Researcher: What surface of the target does the binder cover?

Modeller: A mostly helical patch, with adjoining loops, on nitrogen utilization protein B from an unclassified Candidatus Pelagibacter. It mixes hydrophobic side chains with polar and charged ones. All structures and effects on binding here are computed predictions, not measurements.

Researcher: The target sequence is MYEQIRLIIVQKIYEKITSSNKDIKFKKHPYIRYIKKIFYAYFEREIDLEKILKKHLDNTKINFNNIDLLLKIILKASIYELCYVKKTPSKVVIDEYLNVTARFYDTNQKKLVNAILDSVYKSQ

The starting design, a 67-residue minibinder, is MSEDEILEYLLRKAKELFKEKGIEKPTPSEVEEAFAEVVKDSGLSPEAKRRLLKKLLLPFGVFTDEA

The two are predicted to dock like this:
Amino acid sequence: MYEQIRLIIVQKIYEKITSSNKDIKFKKHPYIRYIKKIFYAYFEREIDLEKILKKHLDNTKINFNNIDLLLKIILKASIYELCYVKKTPSKVVIDEYLNVTARFYDTNQKKLVNAILDSVYKSQ
Amino acid sequence: MSEDEILEYLLRKAKELFKEKGIEKPTPSEVEEAFAEVVKDSGLSPEAKRRLLKKLLLPFGVFTDEA
């Protein structure tokens, strides 16, 4: 049984950042090409993703610097899919990343993720 | 101290412990044991410990399902 693709993407990005200078290996997966695409695009476009995230955080009481690494990864990866990938309906992308968020966080972080992603979606 | 700073410290201590024991690829159980040792006198809440453990296991590709 294969893990949810957005969980794999988030995990691999987190592993890359925290493991410094290690080659990241990907397990066999039916969607391996898509997983790798998002993984590499995340790092390629990270500066732009952070600009988008900060723009949408301005409407909240949350300071960017107070958001932990894993939550930043979830937010930036989901923003990439909403802004640069057209195949999957935005509401599906949002729901999938909320499910990933629920694996690690409580309702407060889920509400923040939902609010940011809805704001990004509506700005499209 | 932020959770990211605590996690960085925990990862460093776990790597040191595994190097001492000659463990190259720790099992999830070995990571949990190292975590328990490092945090036993920390004063962290049970919820904080659970969250930190999930994040500590994440670089090893472990996905824990706690509803």

Each round is compared with the parent sequence, meaning the best design so far. The first changes binder leucine 11 to valine and lysine 55 to glutamine. Leu11 in helix 1 has no lasting target contact, while Lys55 in helix 3 forms a salt bridge with target Asp68 and lies against Leu70 and Tyr105. What happens?

Modeller: The modelled interface deteriorates, and the binder cannot be placed with confidence. Neutral glutamine cannot form a salt bridge, which may matter, but the two substitutions cannot be separated.

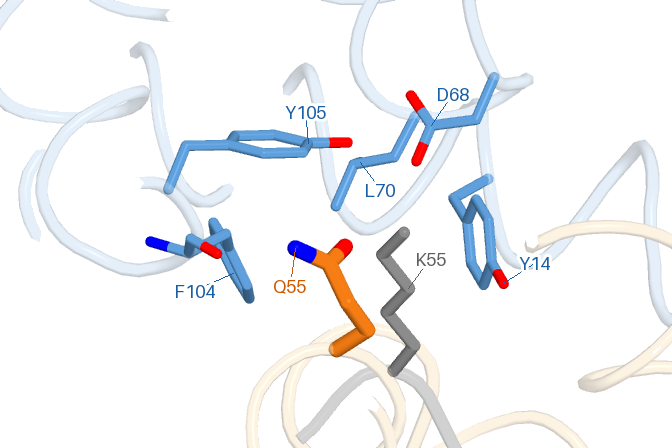
Lysine 55 to glutamine, overlaid on the parent pose near target Asp68, Leu70 and Tyr105, with the old side chain gray, the new one orange and target residues blue. Each close-up shows one of several predicted models, with close polar atoms joined by dashes; the text goes by what most predictions agree on, which may be fewer bonds.

Researcher: What about binder leucine 7 to lysine? That helix 1 leucine only grazes target Tyr14.

Modeller: The modelled interface deteriorates, leaving no reliable pose. So slight a contact explains little, though a charge here might disturb the binder's own packing.

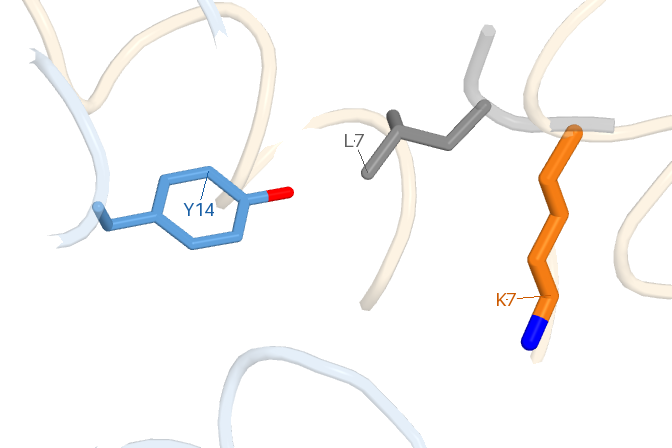
Leucine 7 to lysine, overlaid on the parent pose beside target Tyr14.

Researcher: Binder Leu58 in helix 3 rests against target Gln11, Tyr14, Leu70 and Phe104, with a backbone hydrogen bond to Gln11. How does leucine 58 to valine fare?

Modeller: With valine, the modelled interface deteriorates and the placement is uncertain. The shorter side chain probably cannot fill this largely hydrophobic pocket, and its branching near the backbone suits a helix less well.

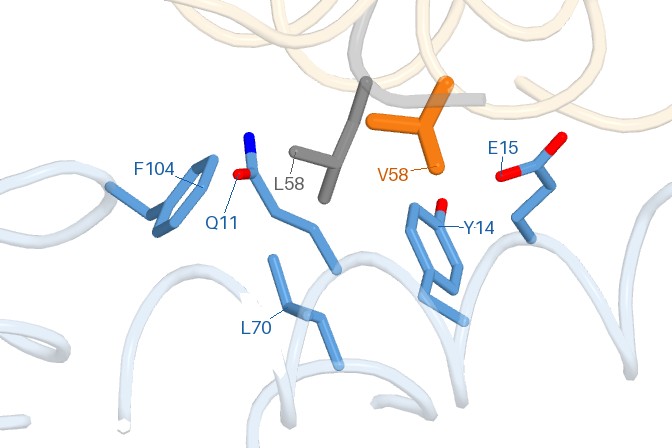
Leucine 58 to valine among target Gln11, Tyr14, Leu70 and Phe104.

Researcher: And binder lysine 55 to phenylalanine, at the position contacting target Asp68, Leu70 and Tyr105?

Modeller: The modelled interface deteriorates, with no dependable pose. A ring might suit the hydrophobic neighbours, but like glutamine it cannot pair with Asp68, which suggests the salt bridge matters.

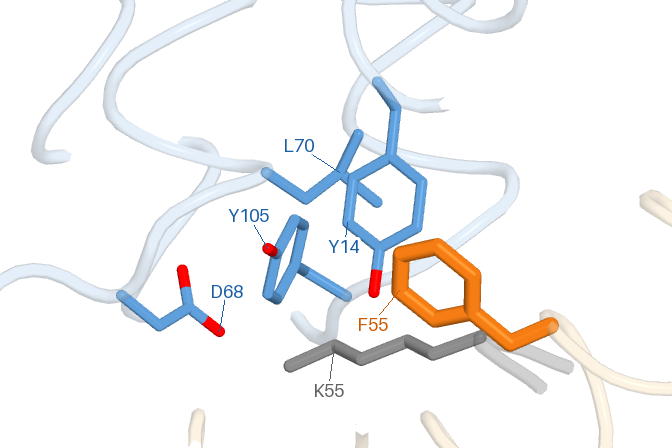
Lysine 55 to phenylalanine near target Asp68, Leu70 and Tyr105.

Researcher: Binder Ala67 ends the loop-like tail and makes no persistent target contact. What does alanine 67 to asparagine do?

Modeller: It improves the modelled interface and enters the parent sequence. Asn67 has no stable contact either, although binder Arg51 now leans on target Tyr105. The contacts offer no direct explanation.

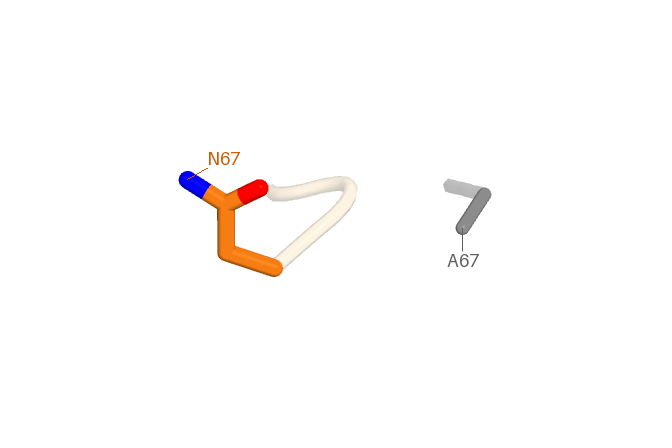
Alanine 67 to asparagine, with the old binder overlaid on the new pose and no target residue close enough to draw.

Researcher: Next come binder leucine 7 to tyrosine and glutamate 66 to aspartate. Leu7 brushes target Tyr14, and Glu66 in the tail brushes target Arg103.

Modeller: The modelled interface deteriorates sharply, and no trustworthy pose emerges. Tyrosine may be too bulky, or aspartate too short, but either substitution could be responsible.

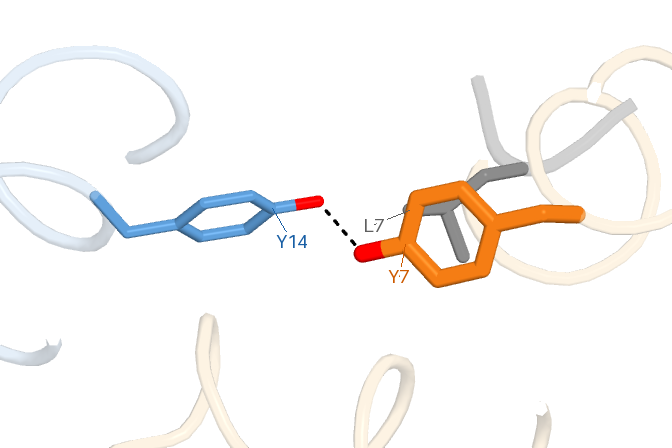
Leucine 7 to tyrosine beside target Tyr14.

Researcher: What about binder leucine 7 to valine with threonine 64 to proline? Leu7 skims target Tyr14, and Thr64 in the tail only just reaches target Arg103.

Modeller: Together they improve the modelled interface, and both are carried forward. Val7 still only skims Tyr14. Pro64 sits against target Arg103 and Phe104, with a backbone hydrogen bond to Arg103. Binder Phe63 gains target Ile8 and binder Glu66 forms a salt bridge with Arg103, while Lys55 leaves target Tyr105. Proline may steady the tail, though its share of the gain is not isolated.

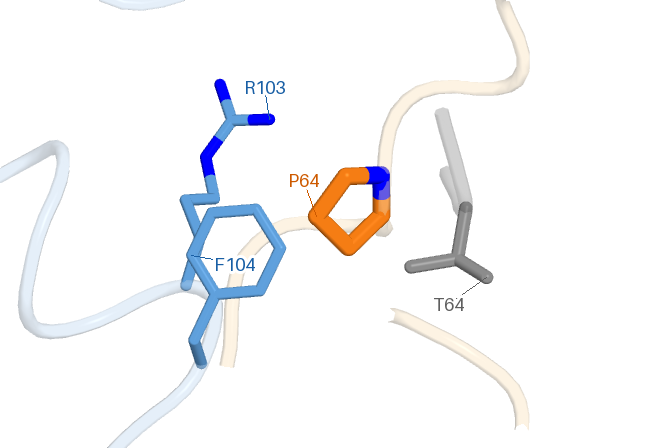
Threonine 64 to proline beside target Arg103 and Phe104.

Researcher: Now binder proline 59 to alanine and phenylalanine 63 to isoleucine. Pro59 in helix 3 rests on target Tyr14, while Phe63 in the tail covers target Glu3, Leu7, Ile8 and Gln11.

Modeller: There is a large deterioration in the modelled interface, and the binder's position is unresolved. Both substitutions alter side chains that lie against the target, so this round alone cannot tell them apart.

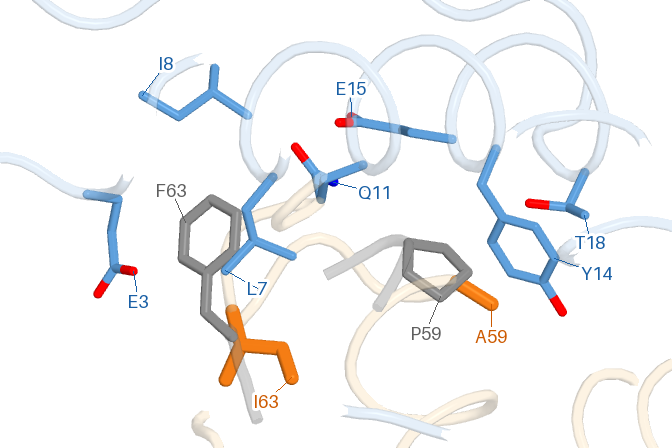
Proline 59 to alanine and phenylalanine 63 to isoleucine, overlaid on the parent pose near target Glu3, Leu7, Ile8, Gln11 and Tyr14.

Researcher: And binder proline 59 to alanine alone, where the proline meets target Tyr14?

Modeller: The modelled interface improves greatly, so Ala59 joins the parent sequence. It lightly touches target Tyr14, Glu15, Thr18 and Ser19. Binder Lys55 gains Tyr14, Phe63 trades target Glu3 and Ile8 for Phe104, and Leu58 loses its hydrogen bond to Gln11. Alanine restores a backbone hydrogen-bond donor, which may let helix 3 settle better. This also implicates isoleucine 63 in the previous round.

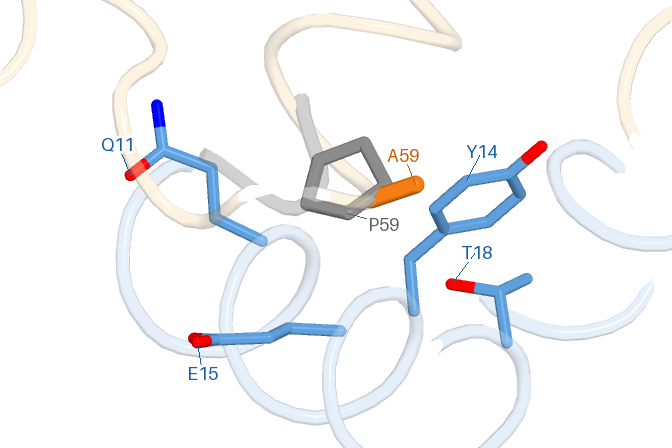
Proline 59 to alanine near target Gln11, Tyr14, Glu15 and Thr18.

Researcher: In this parent, binder Glu66 has only a glancing contact with target Gln4. What follows from glutamate 66 to proline?

Modeller: A steep deterioration of the modelled interface. Pro66 finds no lasting partner, the binder shifts, and its Phe63 comes off target Gln11. Proline's restricted backbone may misdirect the tail here.

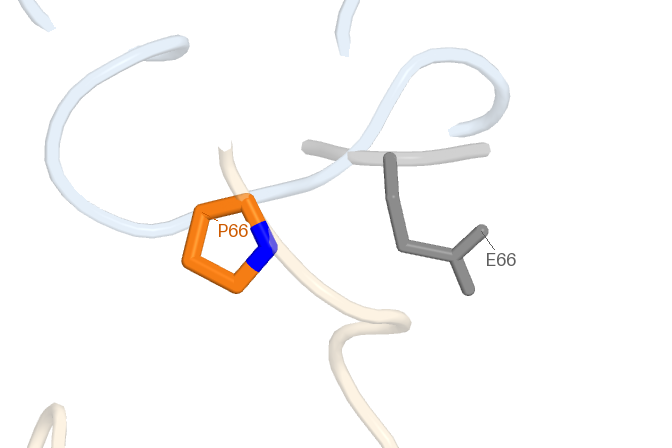
Glutamate 66 to proline, with the old binder overlaid on the new pose and no target residue within drawing range.

Researcher: Consider binder leucine 58 to phenylalanine with glutamate 66 to glutamine. Leu58 sits among target Gln11, Tyr14, Leu70 and Phe104, and Glu66 grazes target Gln4.

Modeller: The modelled interface improves, and the parent sequence takes both. The pose shifts, and Phe58 keeps those neighbours, adds target Leu7 and Val10, and restores the backbone hydrogen bond to Gln11. Gln66 lies along target Arg103. Binder Ala59 settles on Tyr14 as Lys55 leaves it, and Phe63 returns from Phe104 to target Glu3 and Ile8. Fuller occupation of the pocket would fit the valine result, but Gln66 may contribute too.

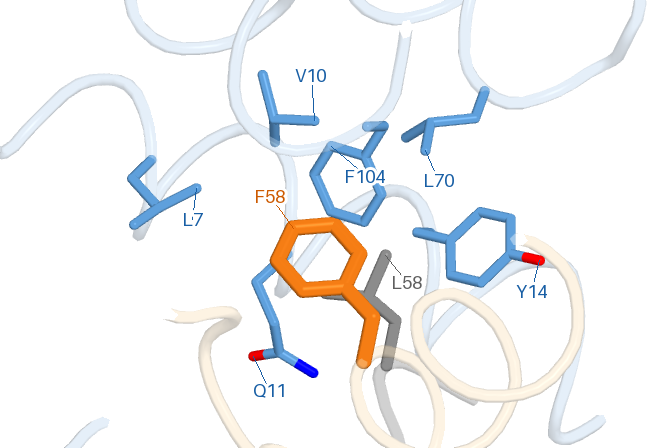
Leucine 58 to phenylalanine among target Leu7, Val10, Gln11, Tyr14, Leu70 and Phe104.

Researcher: Binder Glu3 in helix 1 is close to target Asp68, another negative charge. What does glutamate 3 to lysine do?

Modeller: The modelled interface deteriorates severely. Lys3 makes no steady target contact, so no salt bridge appears, and binder Arg51 loses target Tyr105. The contacts do not explain so large a drop. Possibly the acid helps stabilize the start of its own helix.

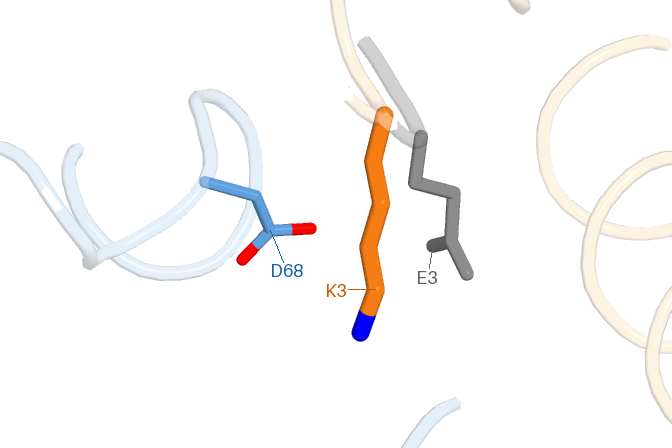
Glutamate 3 to lysine near target Asp68.

Researcher: How about binder serine 2 to threonine with phenylalanine 63 to leucine? Ser2, just before helix 1, has no regular target contact, and Phe63 covers target Glu3, Leu7, Ile8 and Gln11.

Modeller: The modelled interface is about the same, and the parent sequence stays. Thr2 remains free, and Leu63 keeps the same neighbours. Binder Lys55 gains target Tyr14 and Phe104, while Pro64 no longer lies against Arg103. Position 63 apparently does not need a ring, and leucine's shape may fit where isoleucine's does not.

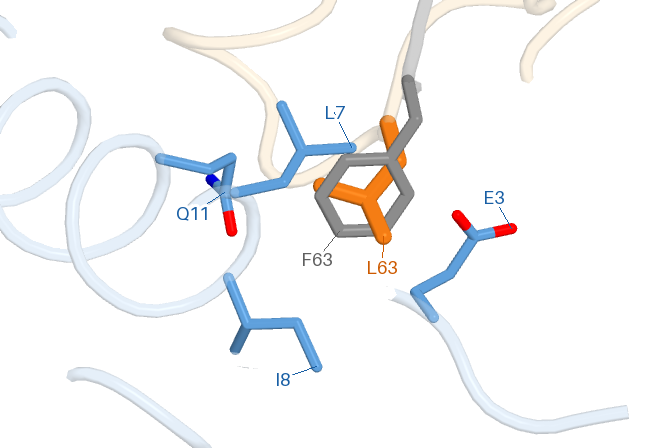
Phenylalanine 63 to leucine against target Glu3, Leu7, Ile8 and Gln11.

Researcher: Binder Asp65 starts out in a salt bridge with target Arg103 but now only brushes it. What about aspartate 65 to proline?

Modeller: That leaves the modelled interface essentially unchanged, and it is not kept. Pro65 brushes Arg103 too, so the charge seems dispensable in this parent.

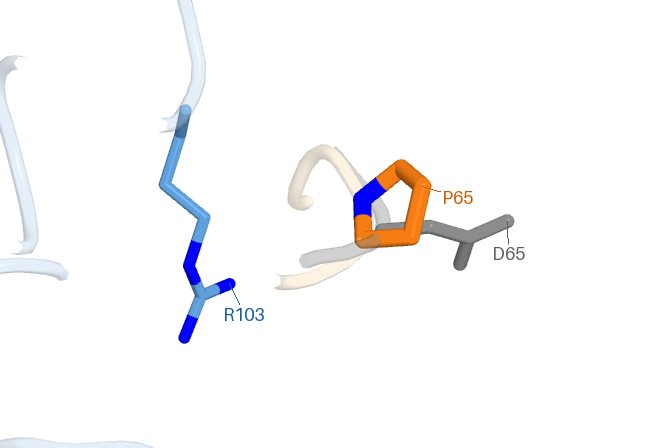
Aspartate 65 to proline beside target Arg103.

Researcher: Binder Lys55 pairs with target Asp68 and lies against Leu70. What happens with lysine 55 to arginine?

Modeller: The modelled interface deteriorates markedly. Arg55 contacts target Leu70 and Phe104 but forms no salt bridge. Binder Leu11 loses target Thr18, Arg51 loses Tyr105, and Lys54 loses its hydrogen bond to the Arg103 backbone. Positive charge alone seems insufficient: lysine's slimmer end probably fits where arginine's broad one cannot.

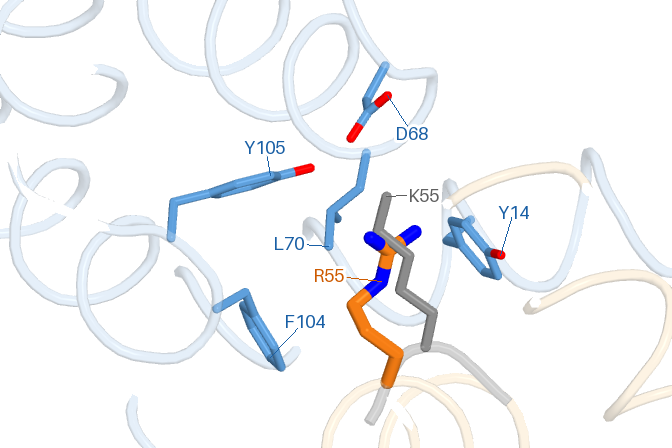
Lysine 55 to arginine near target Tyr14, Asp68, Leu70 and Phe104.

Researcher: And binder glutamate 8 to glutamine, at a helix 1 position with no consistent target contact?

Modeller: The modelled interface holds about level, so the parent sequence stands. Gln8 just reaches target Thr18, probably too peripheral a contact to matter.

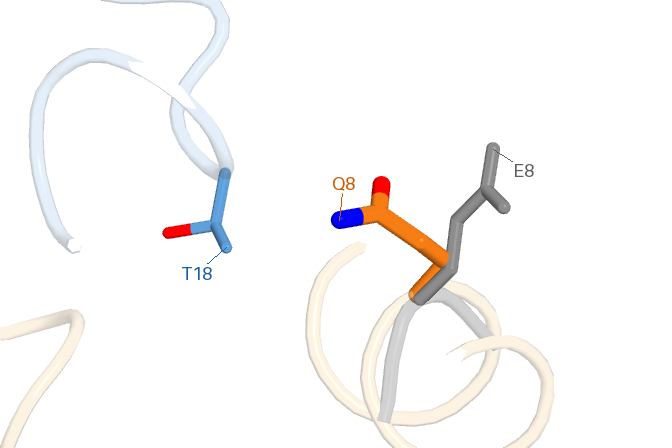
Glutamate 8 to glutamine near target Thr18.

Researcher: Binder Arg51 in helix 3 leans on target Tyr105. How does arginine 51 to isoleucine fare?

Modeller: There is no appreciable change in the modelled interface, and arginine stays. Ile51 gives up Tyr105 and only grazes target Phe104, suggesting that the Tyr105 contact contributes little.

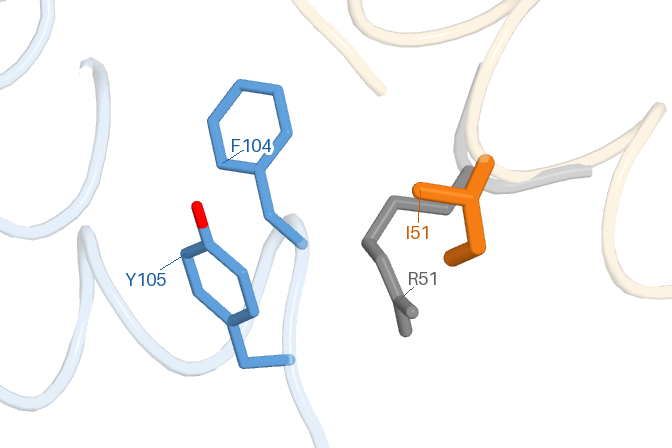
Arginine 51 to isoleucine near target Phe104 and Tyr105.

Researcher: Which design comes out best overall?

Modeller: The one carrying Val7, Phe58, Ala59, Pro64, Gln66 and Asn67. Its modelled interface improves greatly on the starting design's and is confidently predicted.

Its sequence is MSEDEIVEYLLRKAKELFKEKGIEKPTPSEVEEAFAEVVKDSGLSPEAKRRLLKKLLFAFGVFPDQN

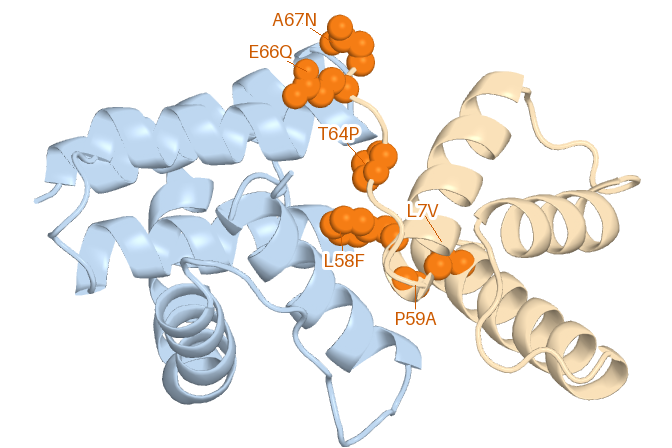
The final complex, with the target pale blue, the binder pale orange and side chains that differ from the start as orange spheres.

Researcher: So what does this target want from a binder?

Modeller: The predictions favor a large hydrophobic side chain at binder position 58, filling the pocket between target Leu7, Val10, Gln11, Tyr14, Leu70 and Phe104. They favor lysine at 55, paired with target Asp68, and alanine over proline at 59, beside target Tyr14. Phenylalanine or leucine at 63 covers target Leu7 and Ile8. Along target Arg103, the best design has Lys54, Pro64 and Gln66, though the last two, like Val7, arrive only in paired substitutions. Asparagine is favored at 67 for unclear reasons, while positions 8, 51 and 65 tolerate the changes tried.

The predictions argue against valine at 58, phenylalanine or arginine at 55, proline at 66, lysine at 7 and probably isoleucine at 63. They also favor keeping binder Glu3 over lysine, even though it sits near a like charge on the target.